# Fitting a small helical binder to a DUF3168 protein

A phenylalanine sits on one strand of a DUF3168 domain-containing protein from Bacteroidales, its ring part of a hydrophobic patch between sheet and helix. This protein is our target, and a 63-residue minibinder meets it mainly through helices 1 and 3.

Target sequence: MDDDIYPRAIRHIDLWNHNVEFIEQEDAWARPAVFVEFGPIEWEPFKCGCYRGRGNVVIHTVTDWMEGRHDRAFALSDAVVGALDGLCGAGFSGLTLLQTQTNHNHEDILENLDTFTVRYLREV

Starting binder: NIKSAPMKAIIEALVKQMAKEAGADPKDMAELAKIFGSDDESFFRRVRRFIRRVLRRKRRRRQ

Modelled complex:
Amino acid sequence: MDDDIYPRAIRHIDLWNHNVEFIEQEDAWARPAVFVEFGPIEWEPFKCGCYRGRGNVVIHTVTDWMEGRHDRAFALSDAVVGALDGLCGAGFSGLTLLQTQTNHNHEDILENLDTFTVRYLREV
Amino acid sequence: NIKSAPMKAIIEALVKQMAKEAGADPKDMAELAKIFGSDDESFFRRVRRFIRRVLRRKRRRRQ
């Protein structure tokens, strides 16, 4: 537990696995953990040979629930938003924060969800 | 895969920011760039190993 050294540390990162129970029950995953989830892409023809798409990306941050330590979840969410807002790359553009949501479905963990919209471009 | 580039870009942005805040040196940042420049199936394992190394080094410097 190194929150004193670096409150925004990410100790585990992976793609989101919809079998959430194994994450919450095993304690095998180092926390804070970040998982990346891609939502569906809705495609439309843009011009001959090209499609443009719209979708969401959800960043799950999973932290230990500790009485009085909600600031870690907030700090990590701030780091996620700061790193990703406006991010562009090959075949995609403009991650834009749409929604932040917090889930406390387990006594032992806090899950924060930052949802971004994203646009895609694809040539076929 | 259309999701591969945004996946890598997202993970790189997150890890790069965390590594810089944890005091990663230019050699560490060059290694991170090589991980994201490659297209192999060990990608997540290499990223997680990089994270562990950077955070372990930060703990030693505090002591």

Every structure here, and every call on whether a mutation helps, hurts or preserves binding, is computed rather than measured. Each trial starts from the working design, the best so far, and only improvements are kept. Mutated residues are always the binder's, and the residues they touch are the target's.

## Trial 1

Methionine 18 to glycine removes a side chain lying against target Tyr6 and Ala9. Arginine 48 to glycine removes one that touches His12, hydrogen-bonds to the Ile13 backbone and forms a salt bridge with Asp14. If both are introduced, predicted binding is impaired. Gly18 only grazes the target and Gly48 has no lasting contact, so either loss could be responsible.

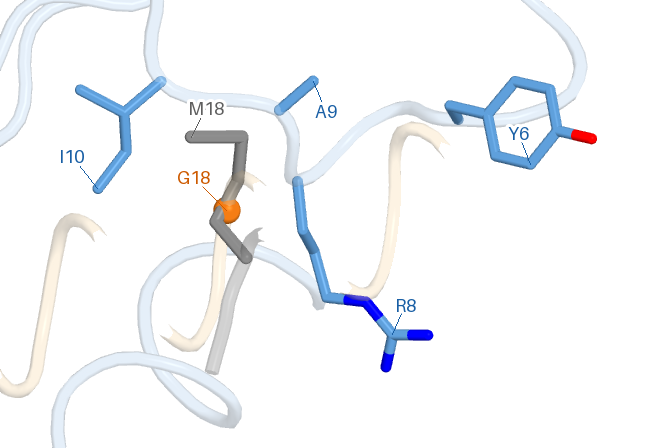
Methionine 18 to glycine, with the old side chain gray, the new residue orange, and target Tyr6 and Ala9 blue. These views use one predicted model apiece and draw its polar contacts as dashes; the text counts only contacts that most of the models share.

## Trial 2

Proline 6 to glutamate, beside target Phe38 and Phe92, comes with alanine 13 to proline and glutamine 17 to leucine, both beside Ala83. In this binder, the trio leaves predicted binding about the same. Glu6 trades Phe38 for Tyr120 and a salt bridge with Arg122, while Leu17 loses a hydrogen bond. Gains and losses may cancel.

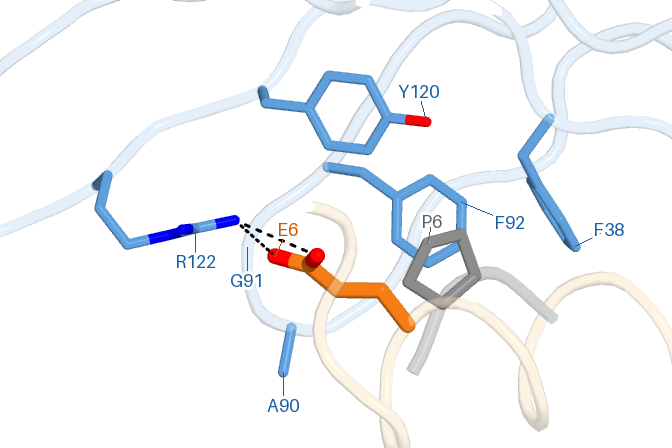
Proline 6 to glutamate, with target Phe38, Phe92, Tyr120 and Arg122.

## Trial 3

Lysine 3 to leucine alters a contact with target Phe38 and Ile41, and phenylalanine 44 to leucine one with Ile13, Asp14 and Leu15. The change increases predicted affinity, giving a new working design. Leu3 lies against Phe38 and Tyr120, aromatic rings that plausibly prefer an uncharged neighbor. Leu44 hardly reaches the target, though it may share the credit.

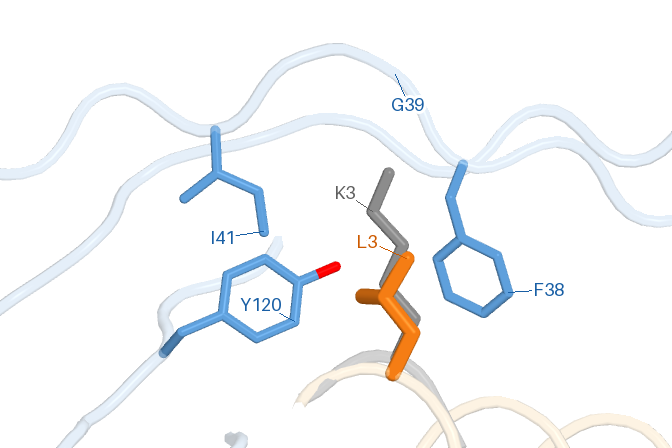
Lysine 3 to leucine, with target Phe38, Ile41 and Tyr120.

## Trial 4

Isoleucine 2 to valine shortens a residue on target Trp43 and Arg122, while arginine 59 to proline replaces one on Asp2 and Ile5. Computed verdict: neutral. Val2 keeps Trp43 and Pro59 loses touch, suggesting that the forfeited contacts matter little.

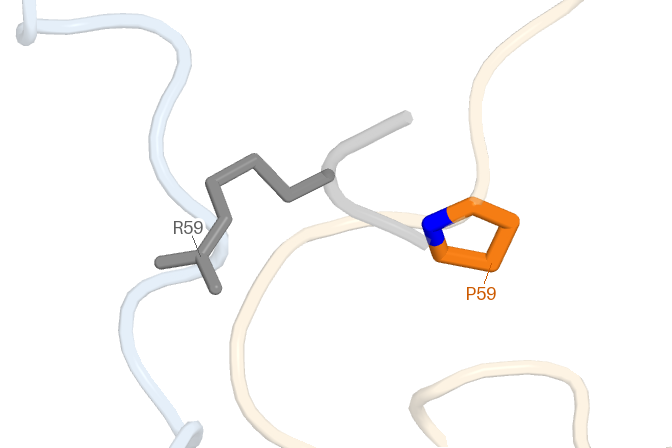
Arginine 59 to proline, with the old binder overlaid on the new pose and no target residue near enough to draw.

## Trial 5

We take proline 6 to glutamine, glutamate 21 to phenylalanine and arginine 48 to histidine. Pro6 touches target Phe38 and Phe92, while the other two pair with Arg8 and Asp14, respectively. With these in place, the prediction is severe impairment. Gln6 gains a hydrogen bond to Tyr120, but both salt bridges disappear, which is the likelier cause.

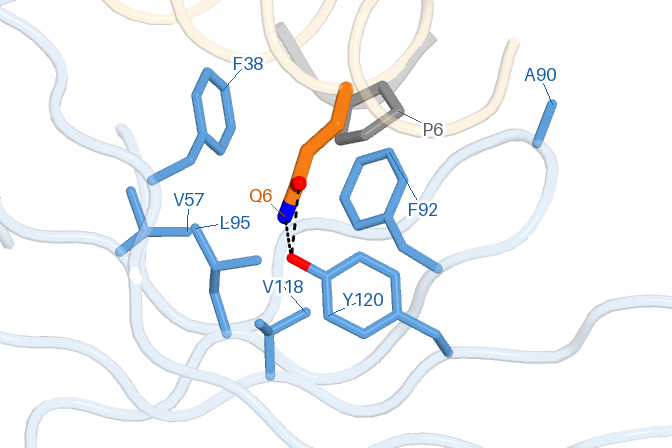
Proline 6 to glutamine, with target Phe38, Phe92 and Tyr120.

## Trial 6

Methionine 7 to isoleucine changes a contact with target Leu15 and Phe38, and leucine 14 to histidine one with Ile13, Val80 and Leu84. The pair sharply reduces predicted binding. No reliable pose emerges, so there are no contacts to read, but a polar ring probably sits badly among such greasy neighbors.

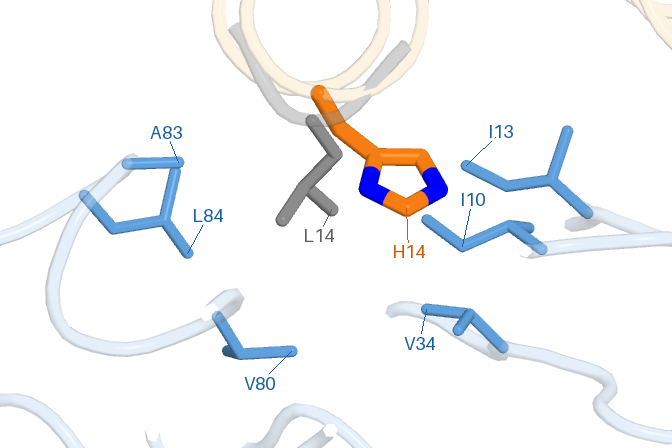
Leucine 14 to histidine, overlaid on the earlier pose, with target Ile13, Val80 and Leu84.

## Trial 7

Isoleucine 10 to tyrosine enlarges a residue nestled among target Val36, Phe38, Val57, Leu84 and Leu95. Glutamate 21 to aspartate shortens the partner of Arg8. Together they greatly decrease modelled affinity. The binder shifts, Tyr10 exchanges Leu84 for Phe92, and Asp21 leaves Arg8 for Tyr6. The pocket may be too tight for tyrosine.

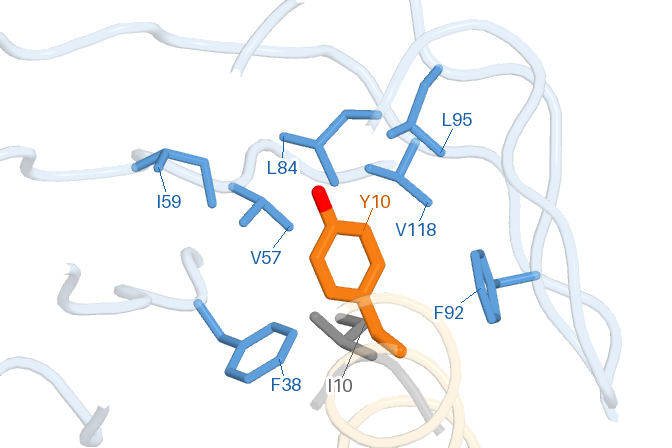
Isoleucine 10 to tyrosine, the old binder overlaid on the new pose, with target Phe38, Val57 and Leu95.

## Trial 8

Leucine 3 to isoleucine and proline 6 to asparagine change two neighbors of target Phe38. Predicted verdict: loss. Both still touch that ring, and Asn6 hydrogen-bonds to Tyr120, but the binder lets go of Trp43 and Ala90. The contacts offer no clear explanation.

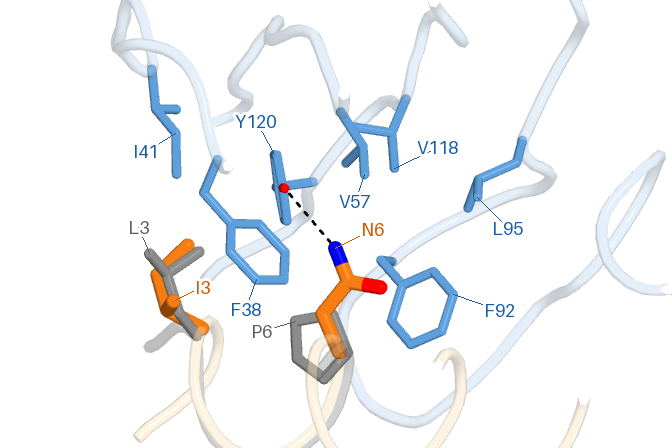
Proline 6 to asparagine and leucine 3 to isoleucine, with target Phe38, Ile41 and Tyr120.

## Trial 9

Methionine 7 to leucine acts beside target Leu15 and Phe38, methionine 18 to threonine beside Ala9 and Ile10, and alanine 22 to valine beside Tyr6. If all three are made, predicted binding improves, and they join the working design. Leu7 adds Val36, Thr18 hydrogen-bonds to the backbone of target Ile10, and Val22 keeps Tyr6. Better packing and the new bond may outweigh the loss of binder Glu21's salt bridge.

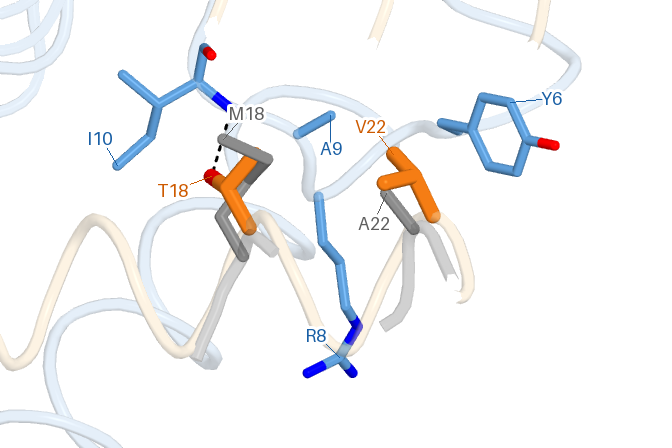
Methionine 18 to threonine and alanine 22 to valine, with target Tyr6, Ala9 and Ile10.

## Trial 10

Isoleucine 11 to leucine reshapes a contact with target Ile13, and leucine 44 to tyrosine enlarges a residue skimming Ile13 and Asp14. In this binder, they are predicted to reduce binding drastically. Leu11 keeps Ile13 and Tyr44 settles against Asp14 and Leu15, which leaves the drop unexplained.

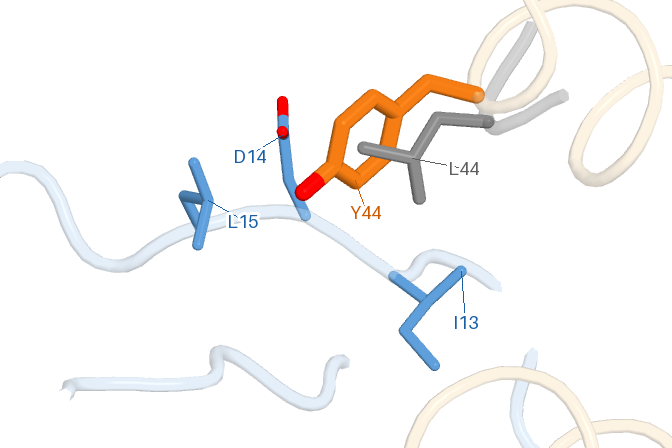
Leucine 44 to tyrosine, with target Ile13, Asp14 and Leu15.

## Trial 11

Proline 6 to tryptophan and leucine 7 to phenylalanine replace two residues on target Phe38, and arginine 62 to phenylalanine replaces one on Ile5. The change decreases computed affinity. Trp6 and Phe7 reach more of the target, but binder Ile2, Leu3 and Ala5 each lose a partner. The big rings may crowd them out.

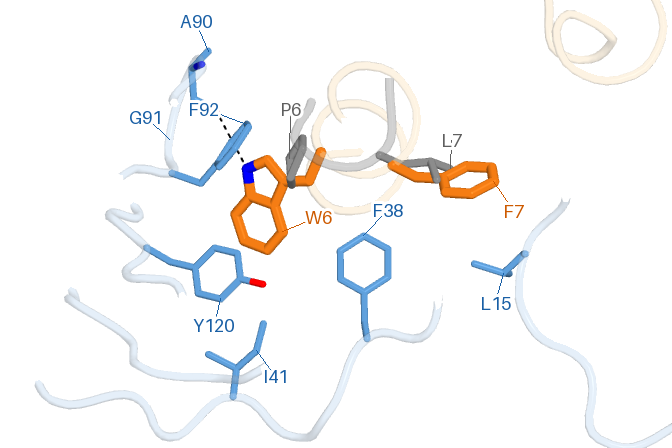
Proline 6 to tryptophan and leucine 7 to phenylalanine, with target Leu15, Phe38 and Phe92.

## Trial 12

Next come proline 6 to isoleucine, by target Phe38 and Phe92; alanine 13 to methionine, near Ala83; and arginine 48 to isoleucine, at the Asp14 salt bridge. Computed verdict: heavy loss. The binder docks differently, with Ile6 in the pocket that held its Ile10, and Ile48 adrift. Losing a charged anchor while adding a rival for the pocket may encourage the move.

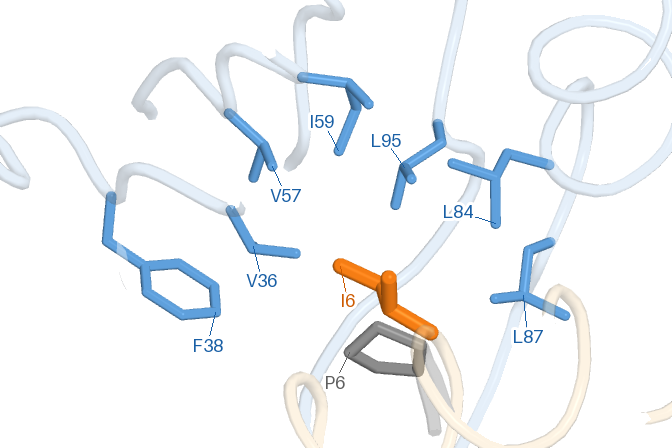
Proline 6 to isoleucine, the old binder overlaid on the new pose, with target Val36, Phe38 and Leu84.

## Trial 13

Alanine 5 to lysine, proline 6 to glutamine and arginine 48 to lysine alter contacts with target Ala90, Phe38 and Asp14, respectively. If they are introduced, essentially no change in binding is expected. Gln6 again bonds to Tyr120. Lys48 drops the Ile13 backbone bond but keeps the salt bridge, suggesting that charge matters most here and that glutamine was not the main problem in trial 5.

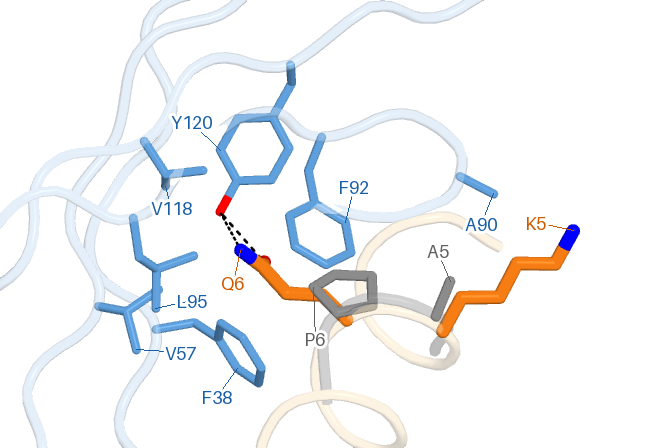
Proline 6 to glutamine and alanine 5 to lysine, with target Ala90, Phe92 and Tyr120.

## Trial 14

Alanine 5 to lysine and proline 6 to glutamine return, now with alanine 13 to leucine, where the alanine brushes target Ala83, Leu84 and Leu87. The set does not appreciably alter predicted binding. Leu13 rests against Leu84 and Leu87, but binder Ala9 and Ile10 lose aromatic contacts, perhaps offsetting that gain.

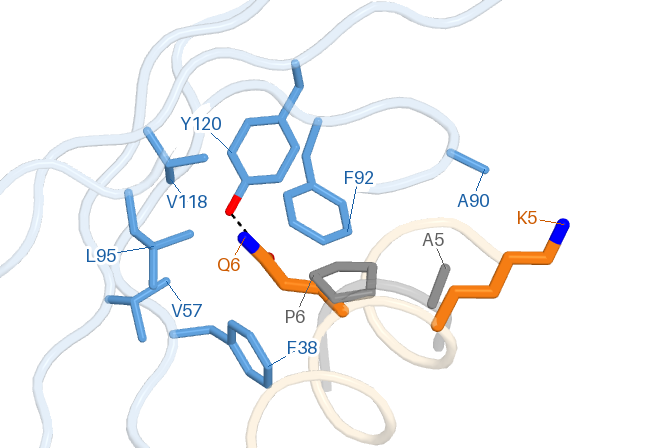
Proline 6 to glutamine and alanine 5 to lysine, with target Phe38, Ala90 and Tyr120.

## Trial 15

Leucine 7 to alanine trims a residue on target Leu15, Val36 and Phe38. It comes with glutamine 17 to tyrosine, by Arg8 and Ala79, and leucine 55 to lysine, on Arg11. The combination lowers predicted affinity. Tyr17 gains contacts, but Ala7 retains only Phe38 and Lys55 puts a positive charge beside Arg11. Either could be costly.

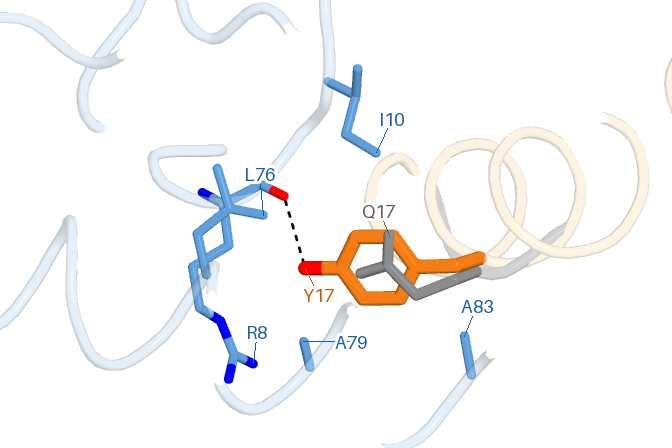
Glutamine 17 to tyrosine, with target Arg8, Ile10, Leu76 and Ala79.

## Trial 16

Leucine 55 to valine shortens the contact with target Arg11, and arginine 59 to tyrosine replaces a residue now only grazing Asp2. Predicted verdict: neutral. Tyr59 hydrogen-bonds to the backbones of Asp3 and Tyr6, while Val55 loosens its hold. Extra contacts at this edge may be worth little.

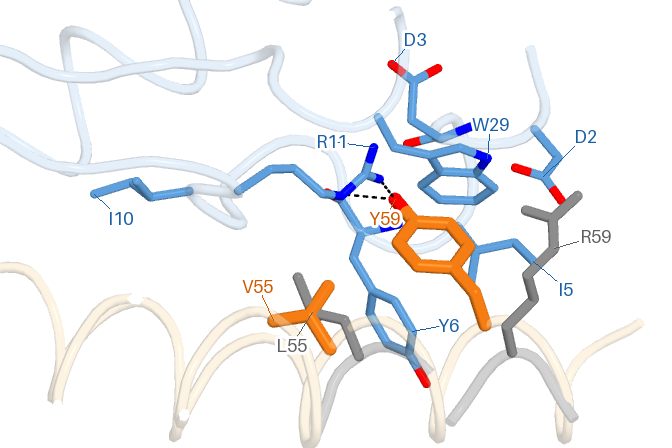
Arginine 59 to tyrosine and leucine 55 to valine, with target Asp3, Tyr6 and Arg11.

## Trial 17

Leucine 14 to asparagine changes the residue amid target Ile10, Ile13, Val80 and Leu84, and valine 22 to methionine changes one on Tyr6. With both introduced, predicted binding is badly impaired. As in trial 6, the binder finds no dependable pose. Neither trial isolates position 14, but both suggest it needs a nonpolar side chain.

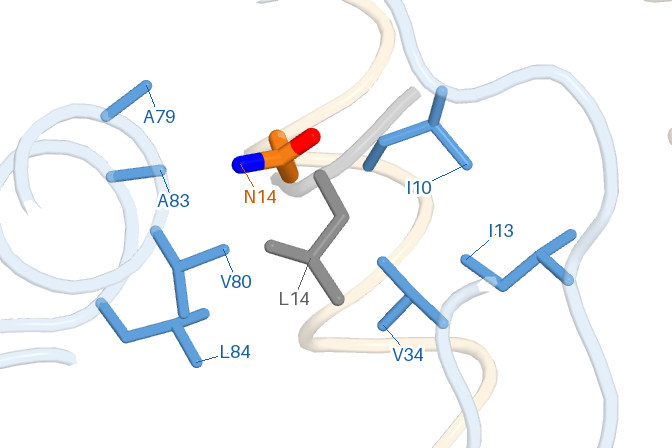
Leucine 14 to asparagine, overlaid on the earlier pose, with target Ile13, Val80 and Leu84.

## Trial 18

Arginine 48 to lysine revisits the partner of target Asp14, alongside arginine 53 to lysine, at a position with no stable contact. In this binder, the swaps leave modelled binding about level. Lys48 preserves the salt bridge and Lys53 stays off the target, again implying that either positive residue serves at 48.

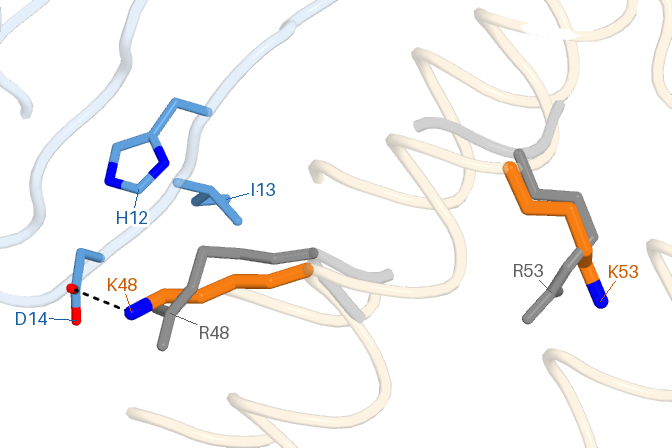
Arginine 48 to lysine and arginine 53 to lysine, with target His12, Ile13 and Asp14.

## Trial 19

We try isoleucine 10 to leucine in the target's hydrophobic pocket, arginine 48 to isoleucine at Asp14, and lysine 58 to arginine at Tyr6. These mutations steeply decrease predicted affinity. Arg58 bonds to the Pro7 backbone, but Leu10 touches only Phe38 and Phe92, and Ile48 cannot form a salt bridge. Poorer pocket filling and the lost charge probably share the blame.

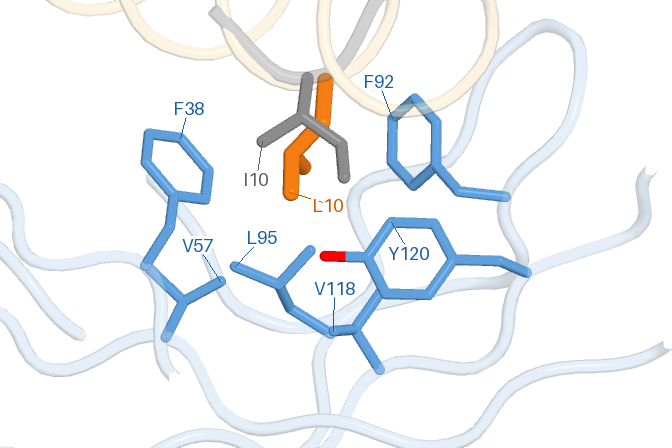
Isoleucine 10 to leucine, the old binder overlaid on the new pose, with target Phe38, Val57 and Phe92.

## What this target wants

The best design is the one from trial 9, carrying Leu3, Leu7, Thr18, Val22 and Leu44. It is predicted to bind far better than the start, through a confidently modelled interface.

Final binder: NILSAPLKAIIEALVKQTAKEVGADPKDMAELAKIFGSDDESFLRRVRRFIRRVLRRKRRRRQ

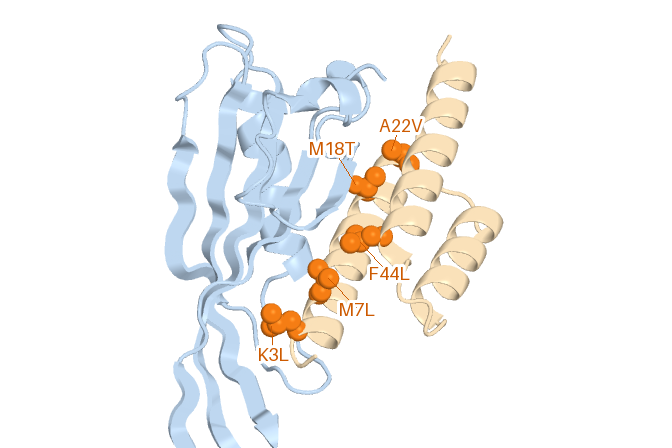
The final complex, with the target pale blue, the binder pale orange and side chains that differ from the start as orange spheres.

The predictions favor medium-sized aliphatic side chains along helix 1: Leu3 and Leu7 against target Phe38, Ile10 in the pocket lined by Val36, Val57 and Leu95, and Leu14 against Ile13, Val80 and Leu84. Farther along, binder Thr18 offers a hydrogen bond to the target's backbone and Val22 covers Tyr6. On helix 3, they favor arginine or lysine at 48, facing target Asp14. Since mutations always came in groups, each preference is an inference.

The predictions disfavor polar residues at binder position 14, replacing Ile10, very small or bulky residues at 7, losing the charge at 48, and combining Leu11 with Tyr44. Position 6 tolerates glutamine or glutamate, but designs with asparagine, tryptophan or isoleucine there fare worse. Extra contacts at 13 and 59 bring no evident gain, so the hydrophobic fit and the salt bridge to Asp14 come first.